Side-chain swaps in a minibinder for a Sulfitobacter metallopeptidase

The target is a metallopeptidase, or possibly one domain of it, from an unclassified Sulfitobacter.

Target sequence: MGTDAAVKRLALAFSMALPCGALADEVQDAFVEANLISVFYHELGHALIDVLGLPIMGQEDDAADTASILLINATFDDDRATEIAYYAAIAFEAESATDSPETAWDVHGAELQRFYNLVCLFYGADVEDREDFARDLGLPEERAETCQEEFELAIDSWGPVFDEMAEKRDGETFQFTEGQSGMATIVIEREVGALNTLMTLPETVTVSVVTCGEANAFYNPDDKAITICSEFEDHLLQIAPND

Starting binder: RLEEYYPYAIRFLERYLKKMFGTSDFDEDKLTVEELMRIFEEARESGLSPSSKRLFAFAIYVLAKLLQ

Folding the sequences together gives this model.
Amino acid sequence: MGTDAAVKRLALAFSMALPCGALADEVQDAFVEANLISVFYHELGHALIDVLGLPIMGQEDDAADTASILLINATFDDDRATEIAYYAAIAFEAESATDSPETAWDVHGAELQRFYNLVCLFYGADVEDREDFARDLGLPEERAETCQEEFELAIDSWGPVFDEMAEKRDGETFQFTEGQSGMATIVIEREVGALNTLMTLPETVTVSVVTCGEANAFYNPDDKAITICSEFEDHLLQIAPND
Amino acid sequence: RLEEYYPYAIRFLERYLKKMFGTSDFDEDKLTVEELMRIFEEARESGLSPSSKRLFAFAIYVLAKLLQ
């Protein structure tokens, strides 16, 4: 029984009959997981600003976005960080397409700005190895020209903060307190464990995955609590490439 | 047109094909779901990282969806 042409053709034909449903499930899972991680690190940015009393020039959400991109770049290996950044960019672009034009300041434009800022900063962190990432996501060459300098400015602001928190690792200052069944609980609890090996905060921050009545994620400074709403996983499934 | 909806999926596929097969030449107007699934199976058997395989799966899925 050799590898003659008839055997190769039969094996190839059988292989090509694989169902698109399995491919769709794999893509959805990867998109949802990456965006749960991205959103959690965004809320972590709010938590850091609050518990460390960081001065923010401009909007806090912009600073939290910047923190999330810098943390993803610093804490994951290159291929994993690239995957997370890629899927997060796709989510921002998808959300910009679903915006209502009725808002006075155009929420649609805000999500598209988040898209370009993410791509620019992630590219700027490694312009030699991330040119393909930026090109694939359509970052204009003129915009790309300043991304390395923008990354350097961002890390100048956040880097000392991350370094201070990382002076003591093996803390338990992130505490996962409650979960629901589903991917969000698995992903977020895992990330909480990983953060505790990387940094220690001056205050305890709790993290939970709960039903909120809305698709959302937020940080509550009164409770020092990050909440990932279980409905947010459903939202991600709705905007993911599917069926 | 495929690139009107997900231009980065097409660019990602072209770069991957060049890396894996030494050429990124393909006619996007003649691409079939059958060819995409064959390419996906070959990528699954490759030495790519799990993250790269998942991104490639995304590109294949987007293109297959547009062809249906």

All structures and binding outcomes here are computed predictions, not measurements.

The first trial makes the swap L55R in the starting binder, which serves as the parent until a variant improves on it. Leu55, on the binder's third helix, rests against the target's Glu83, Tyr86 and Tyr87. Where L55R is made, predicted affinity slips. The variant has no reliable placement, perhaps because a long, charged arginine suits the two aromatic rings poorly.

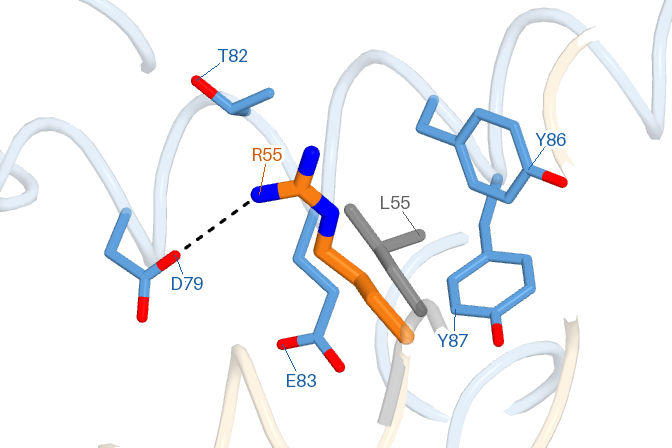
L55R beside the target's Glu83, Tyr86 and Tyr87, with the old side chain gray, the new one orange and target residues blue. Here and below, any dashes link polar atoms that lie close in one sampled model; the text counts only contacts that most of the models share.

The next trial, L55T, puts threonine against the same three residues. Once it is made, the binder is expected to grip more loosely than the parent. Its position is uncertain, and the shorter, more polar side chain probably covers less of the tyrosines.

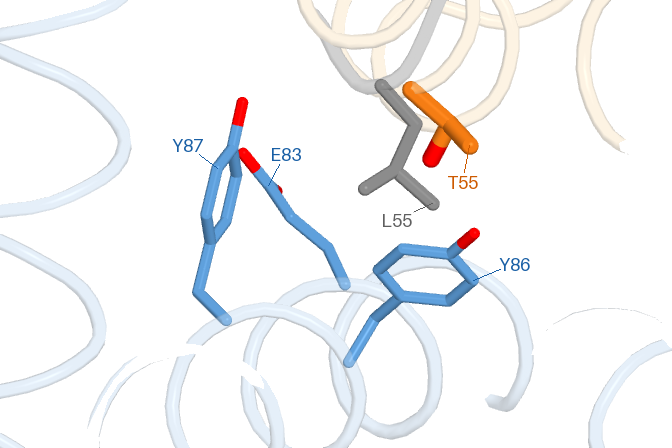
L55T laid onto the parent's pose, with the target's Glu83, Tyr86 and Tyr87.

F58I replaces a third-helix ring that touches the target's Val27, Tyr86, Tyr87, Ile90 and Pro241. In this variant, the modelled bond with the target is weaker than in the parent. No dependable pose emerges. Isoleucine is still hydrophobic, but may be too small to span this patch.

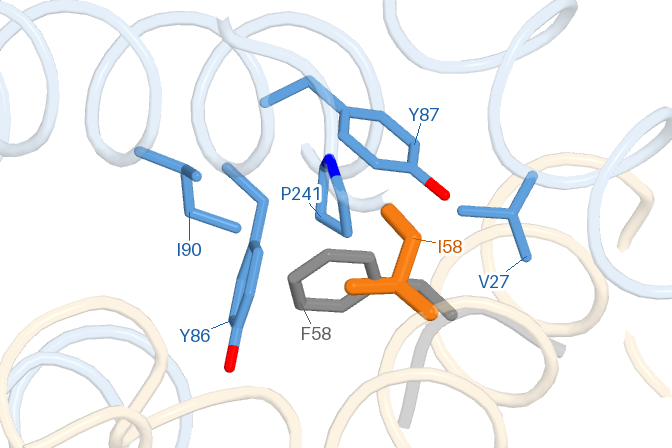
F58I laid onto the parent's pose, with the target's Val27, Tyr86, Tyr87, Ile90 and Pro241.

R54I changes an arginine that lies against the target's Ala30, forms a salt bridge with Glu83 and shares a backbone hydrogen bond with Tyr87, while sitting near the like-charged Arg80. With this swap, computed affinity falls. The binding mode is unresolved, but isoleucine cannot form the salt bridge, which plausibly matters more than relief from Arg80.

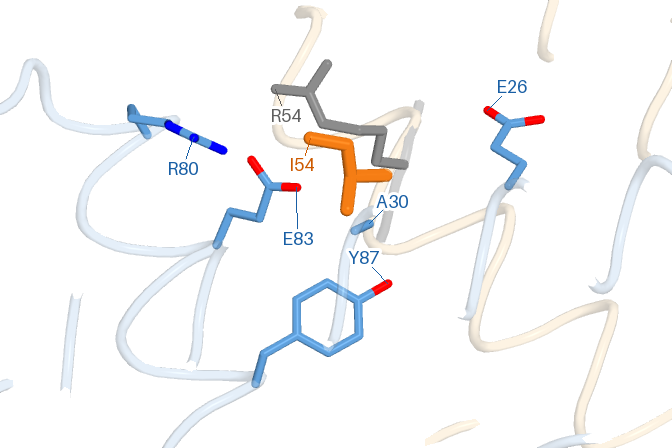
R54I laid onto the parent's pose, with the target's Ala30, Arg80, Glu83 and Tyr87.

A57V/F58M alters the binder's Ala57, which only grazes the target's Leu23 and Val27, together with the Phe58 ring. The binder is predicted to hold on less tightly than the parent, and cannot be placed with confidence. Losing the ring is a possible cause, though crowding by valine could also contribute.

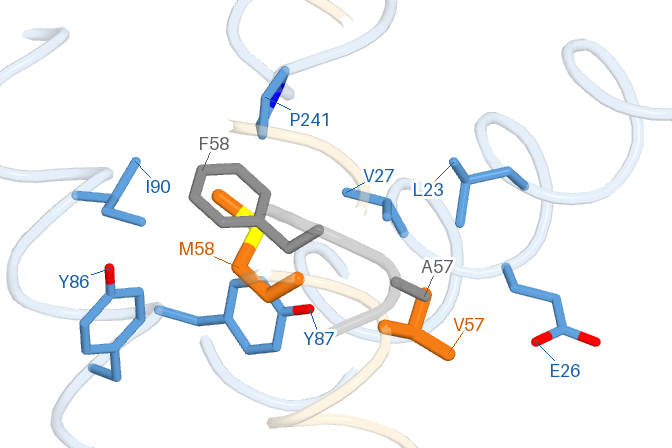
A57V/F58M with the target's Leu23, Val27, Tyr86, Tyr87, Ile90 and Pro241.

R54Q/L55F changes two binder neighbors that both contact the target's Glu83 and Tyr87. The computed bond is weaker than the parent's, with no trustworthy pose. Glutamine lacks the charge for a salt bridge and phenylalanine may be too bulky, but their effects cannot be separated.

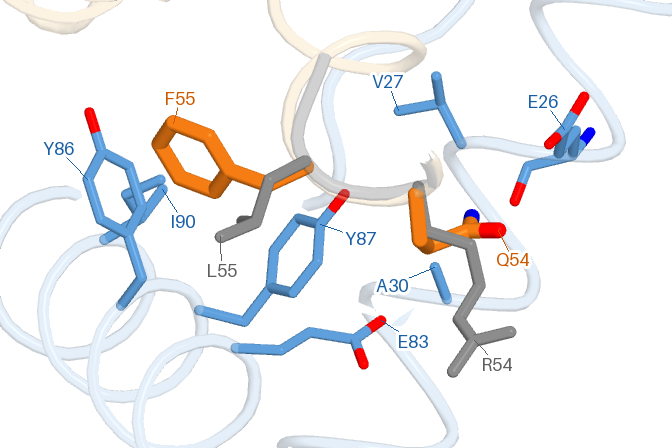
R54Q/L55F laid onto the parent's pose, with the target's Glu83, Tyr86 and Tyr87.

Y61K replaces a third-helix tyrosine lying across the target's Leu23, Ala24, Val27 and Asn242. Where it is made, predicted affinity drops. The complex is poorly defined, and a flexible, charged lysine is likely a poor cover for this mostly nonpolar surface.

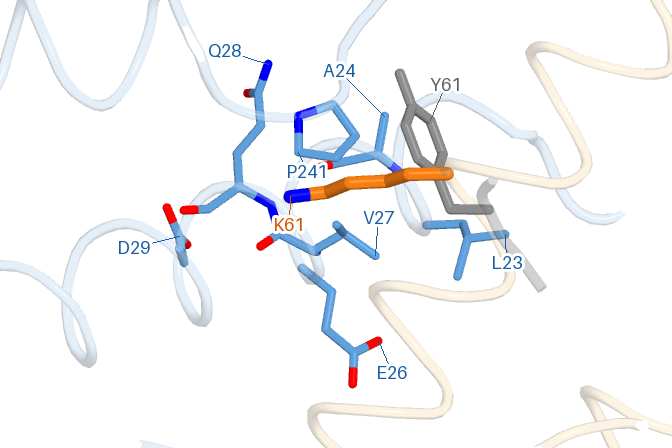
Y61K laid onto the parent's pose, with the target's Leu23, Ala24 and Val27.

L55A trims the leucine facing the target's Glu83, Tyr86 and Tyr87 to a methyl group. The expected grip is looser than the parent's, and the binder finds no settled position. Alanine adds neither charge nor bulk, which suggests that leucine's own packing is what counts.

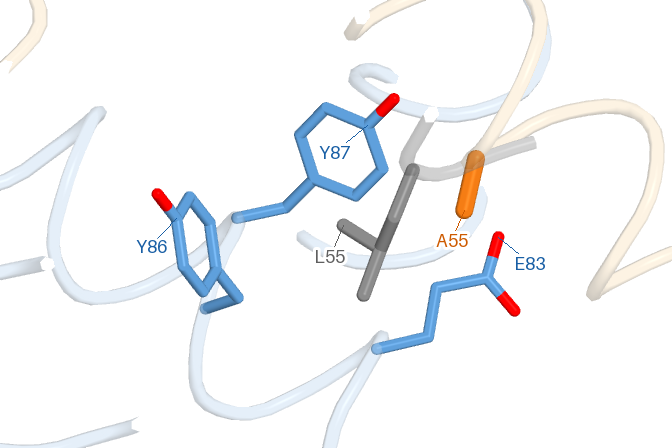
L55A laid onto the parent's pose, with the target's Glu83, Tyr86 and Tyr87.

Y5F removes the hydroxyl from Tyr5, a residue on the binder's first helix with no consistent target contact. In this variant, the predicted bond is far stronger, and it becomes the parent. The pose shifts, and Phe5 nestles against the target's Ile90, Ala94, Ala240 and Pro241. This nonpolar site probably accepts a plain ring more readily than a hydroxyl that would have to shed its water.

Other contacts move too. The binder's Leu2 reaches the target's Pro241, and Arg15 gains a hydrogen bond to the target's Tyr86 while losing its salt bridge to Asp132. The binder's Tyr8 and Tyr61 part from the target's Asp136 and Asn242, respectively.

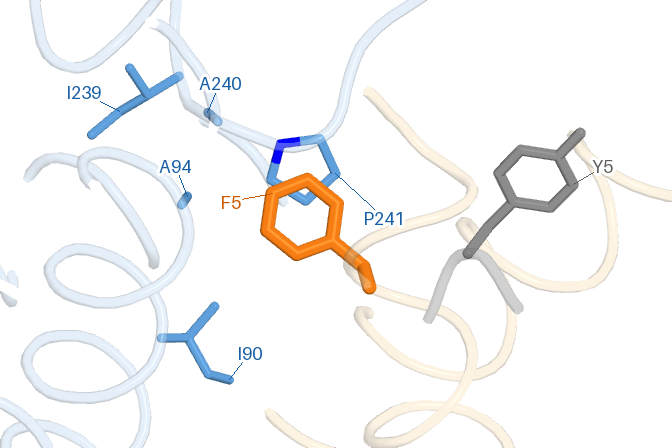
Y5F with the old binder laid onto the new pose, beside the target's Ile90, Ala94, Ala240 and Pro241.

R11P changes a first-helix arginine that leans on the target's Asp136 and hydrogen bonds to its backbone. With this swap, modelled affinity falls sharply. Pro11 hardly reaches Asp136. The binder's Phe5 and Val62 lose the target's Ala240 and Pro241, respectively, although Val33 picks up the target's Met16. Proline cannot donate the hydrogen bond and likely distorts the helix as well.

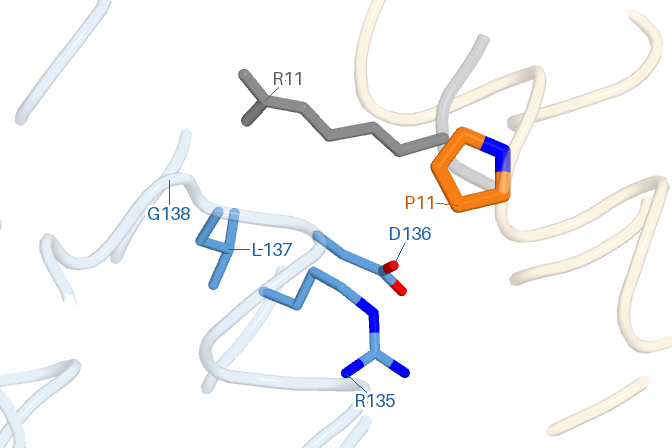
R11P with the target's Arg135, Asp136 and Leu137.

S51F replaces a small third-helix residue that sits against the target's Asp79 and Glu83 and hydrogen bonds to the latter. Once it is made, the binder is expected to grip far more loosely than the parent. No reliable pose is found. A large ring with no hydrogen-bonding group seems ill suited to this close, acidic spot.

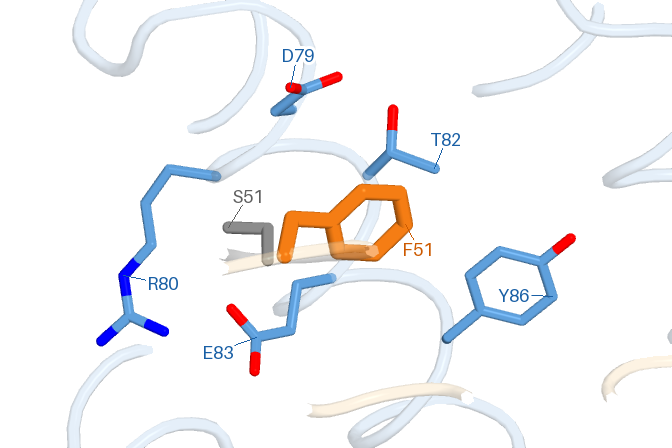
S51F with the target's Asp79, Glu83 and Tyr86.

F5L/F58Y changes two binder rings: Phe5, on the target's Ile90, Ala94, Ala240 and Pro241, and Phe58, now on Val27, Tyr87 and Pro241. The computed bond is much weaker than in the parent. Leu5 keeps only Ile90 and Pro241, whereas Tyr58 retains the old contacts and adds Ile90. The binder's Tyr8 and Val62 lose their packing on Ile90 and Pro241, while Arg11 gains a salt bridge to the target's Asp136 and Tyr61 regains Asn242. An underfilled site at position 5 or an unwelcome hydroxyl at 58 could be responsible; the trial isolates neither.

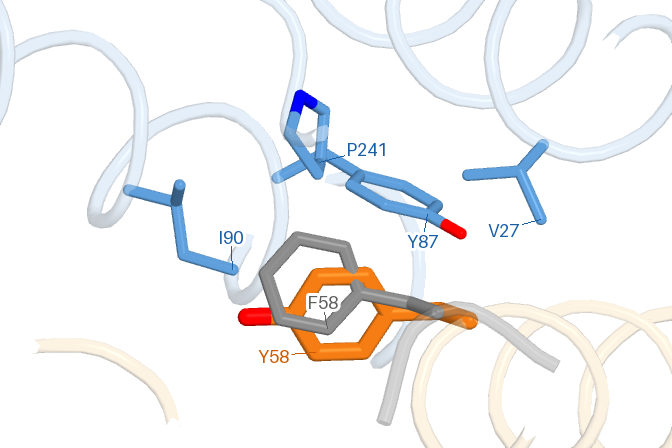
The F58Y swap of F5L/F58Y, with the target's Val27, Tyr87, Ile90 and Pro241.

R15H changes a first-helix arginine that hydrogen bonds to the target's Tyr86, touches Asp132 and forms a salt bridge with Asp136. Where it is made, predicted affinity climbs, and this variant becomes the parent. His15 stays against Asp132 and hydrogen bonds to Asp136. A compact side chain may be cheaper to hold in place, but the contacts alone do not explain the gain.

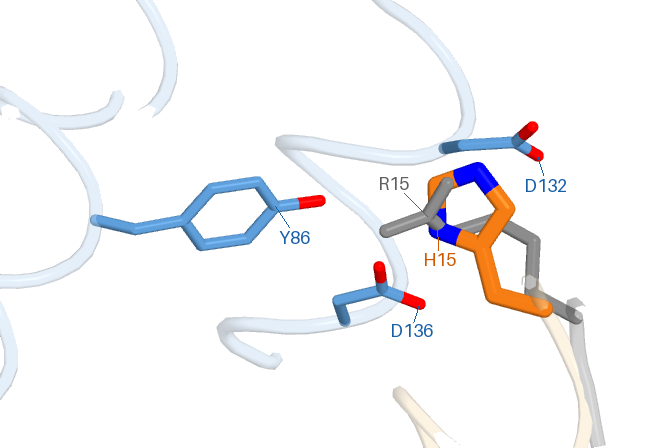
R15H with the target's Tyr86, Asp132 and Asp136.

Y8F takes the hydroxyl from a first-helix tyrosine that touches the target's Ile90, Glu93 and Leu137 and hydrogen bonds to Glu93. The binder is predicted to grip about as tightly as the parent, which stays unchanged. Phe8 keeps all three neighbors and adds the target's Phe115. Either the extra packing offsets the lost hydrogen bond, or that bond contributes little.

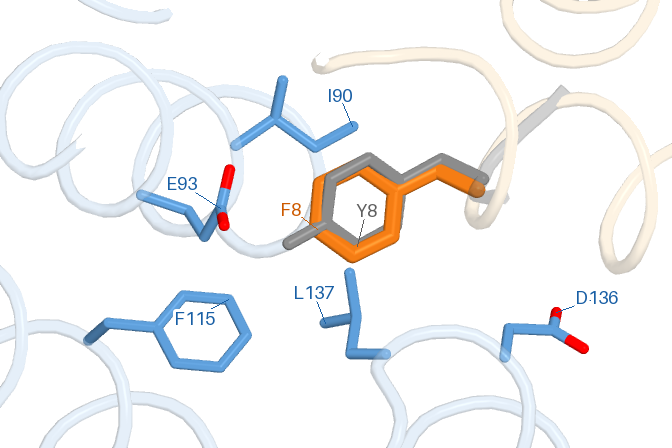
Y8F with the target's Ile90, Glu93, Phe115 and Leu137.

R1N/K18R changes the binder's terminal Arg1, which only brushes the target's Gln238, Asn242 and Asp243, and first-helix Lys18, which has no lasting contact. In this variant, the modelled bond is stronger, and both swaps are carried forward. Asn1 hydrogen bonds to the target's backbone at Gln238, Ala240 and Asn242. Arg18 forms a salt bridge with the target's Asp132, despite the nearby positive Arg135. Both changes plausibly help, but neither is tested alone.

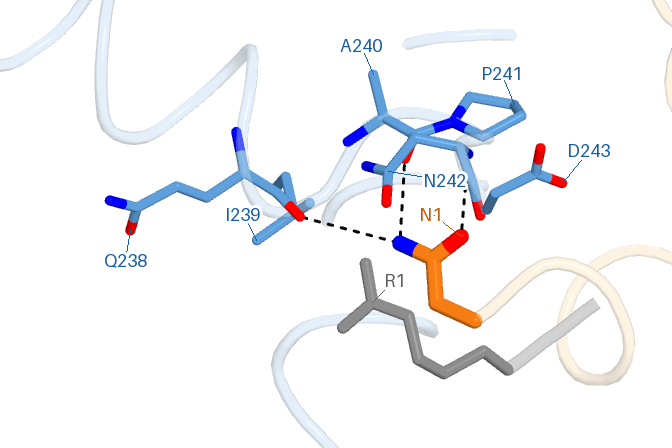
The R1N swap of R1N/K18R, with the target's Gln238, Ala240, Asn242 and Asp243.

L55S puts serine in place of the binder leucine that still rests on the target's Glu83, Tyr86 and Tyr87. With this swap, predicted affinity drops steeply. Ser55 makes only glancing contact with all three, supporting the inference that this site needs a nonpolar side chain of about leucine's size.

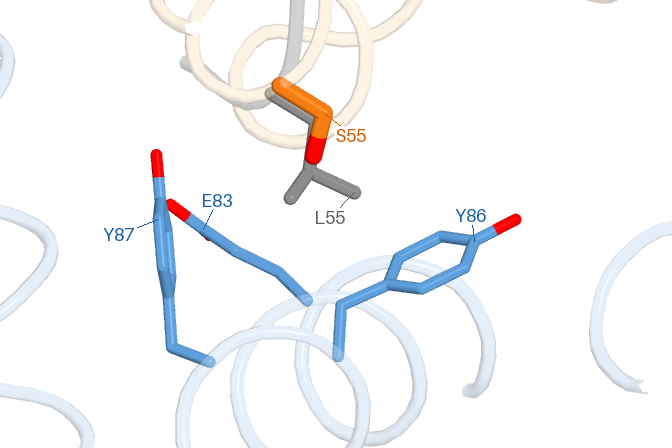
L55S with the target's Glu83, Tyr86 and Tyr87.

The best design overall carries R1N/Y5F/R15H/K18R. It is predicted to bind far better than the starting binder, and its interface is modelled with confidence.

Final binder: NLEEFYPYAIRFLEHYLRKMFGTSDFDEDKLTVEELMRIFEEARESGLSPSSKRLFAFAIYVLAKLLQ

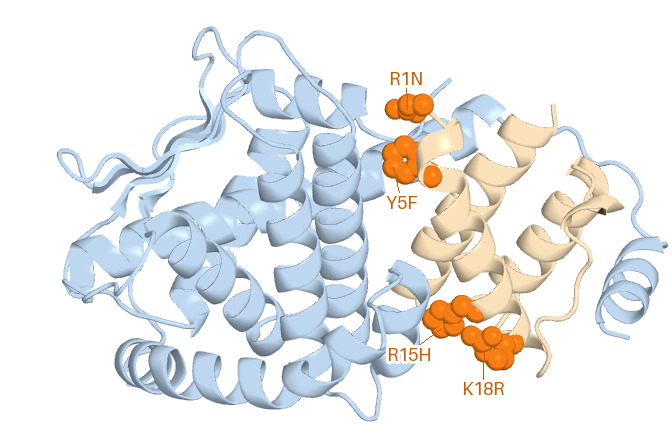
The final complex, with the target pale blue, the binder pale orange and the side chains that differ from the start as orange spheres.

Against this target, the predictions favor a nonpolar core supplied by the binder's first and third helices. Phe5 covers the site formed by the target's Ile90, Ala94, Ala240 and Pro241, and position 8 accepts tyrosine or phenylalanine. Binder Leu55 fits against the target's Tyr86 and Tyr87, while the rings of Phe58 and Tyr61 cover the surface around the target's Val27 and Pro241.

Around that core, they favor polar partners for the target's acidic residues: a small Ser51 and a charged Arg54 at Glu83, and Arg11 and His15 at Asp136. Asn1, against the target's C-terminal backbone, and Arg18, at Asp132, are favored as a pair. The changes to avoid are a smaller, polar or charged residue at binder position 55, loss of the ring at 58 or 61, loss of the charge at 54, a bulky ring at 51 and proline at 11.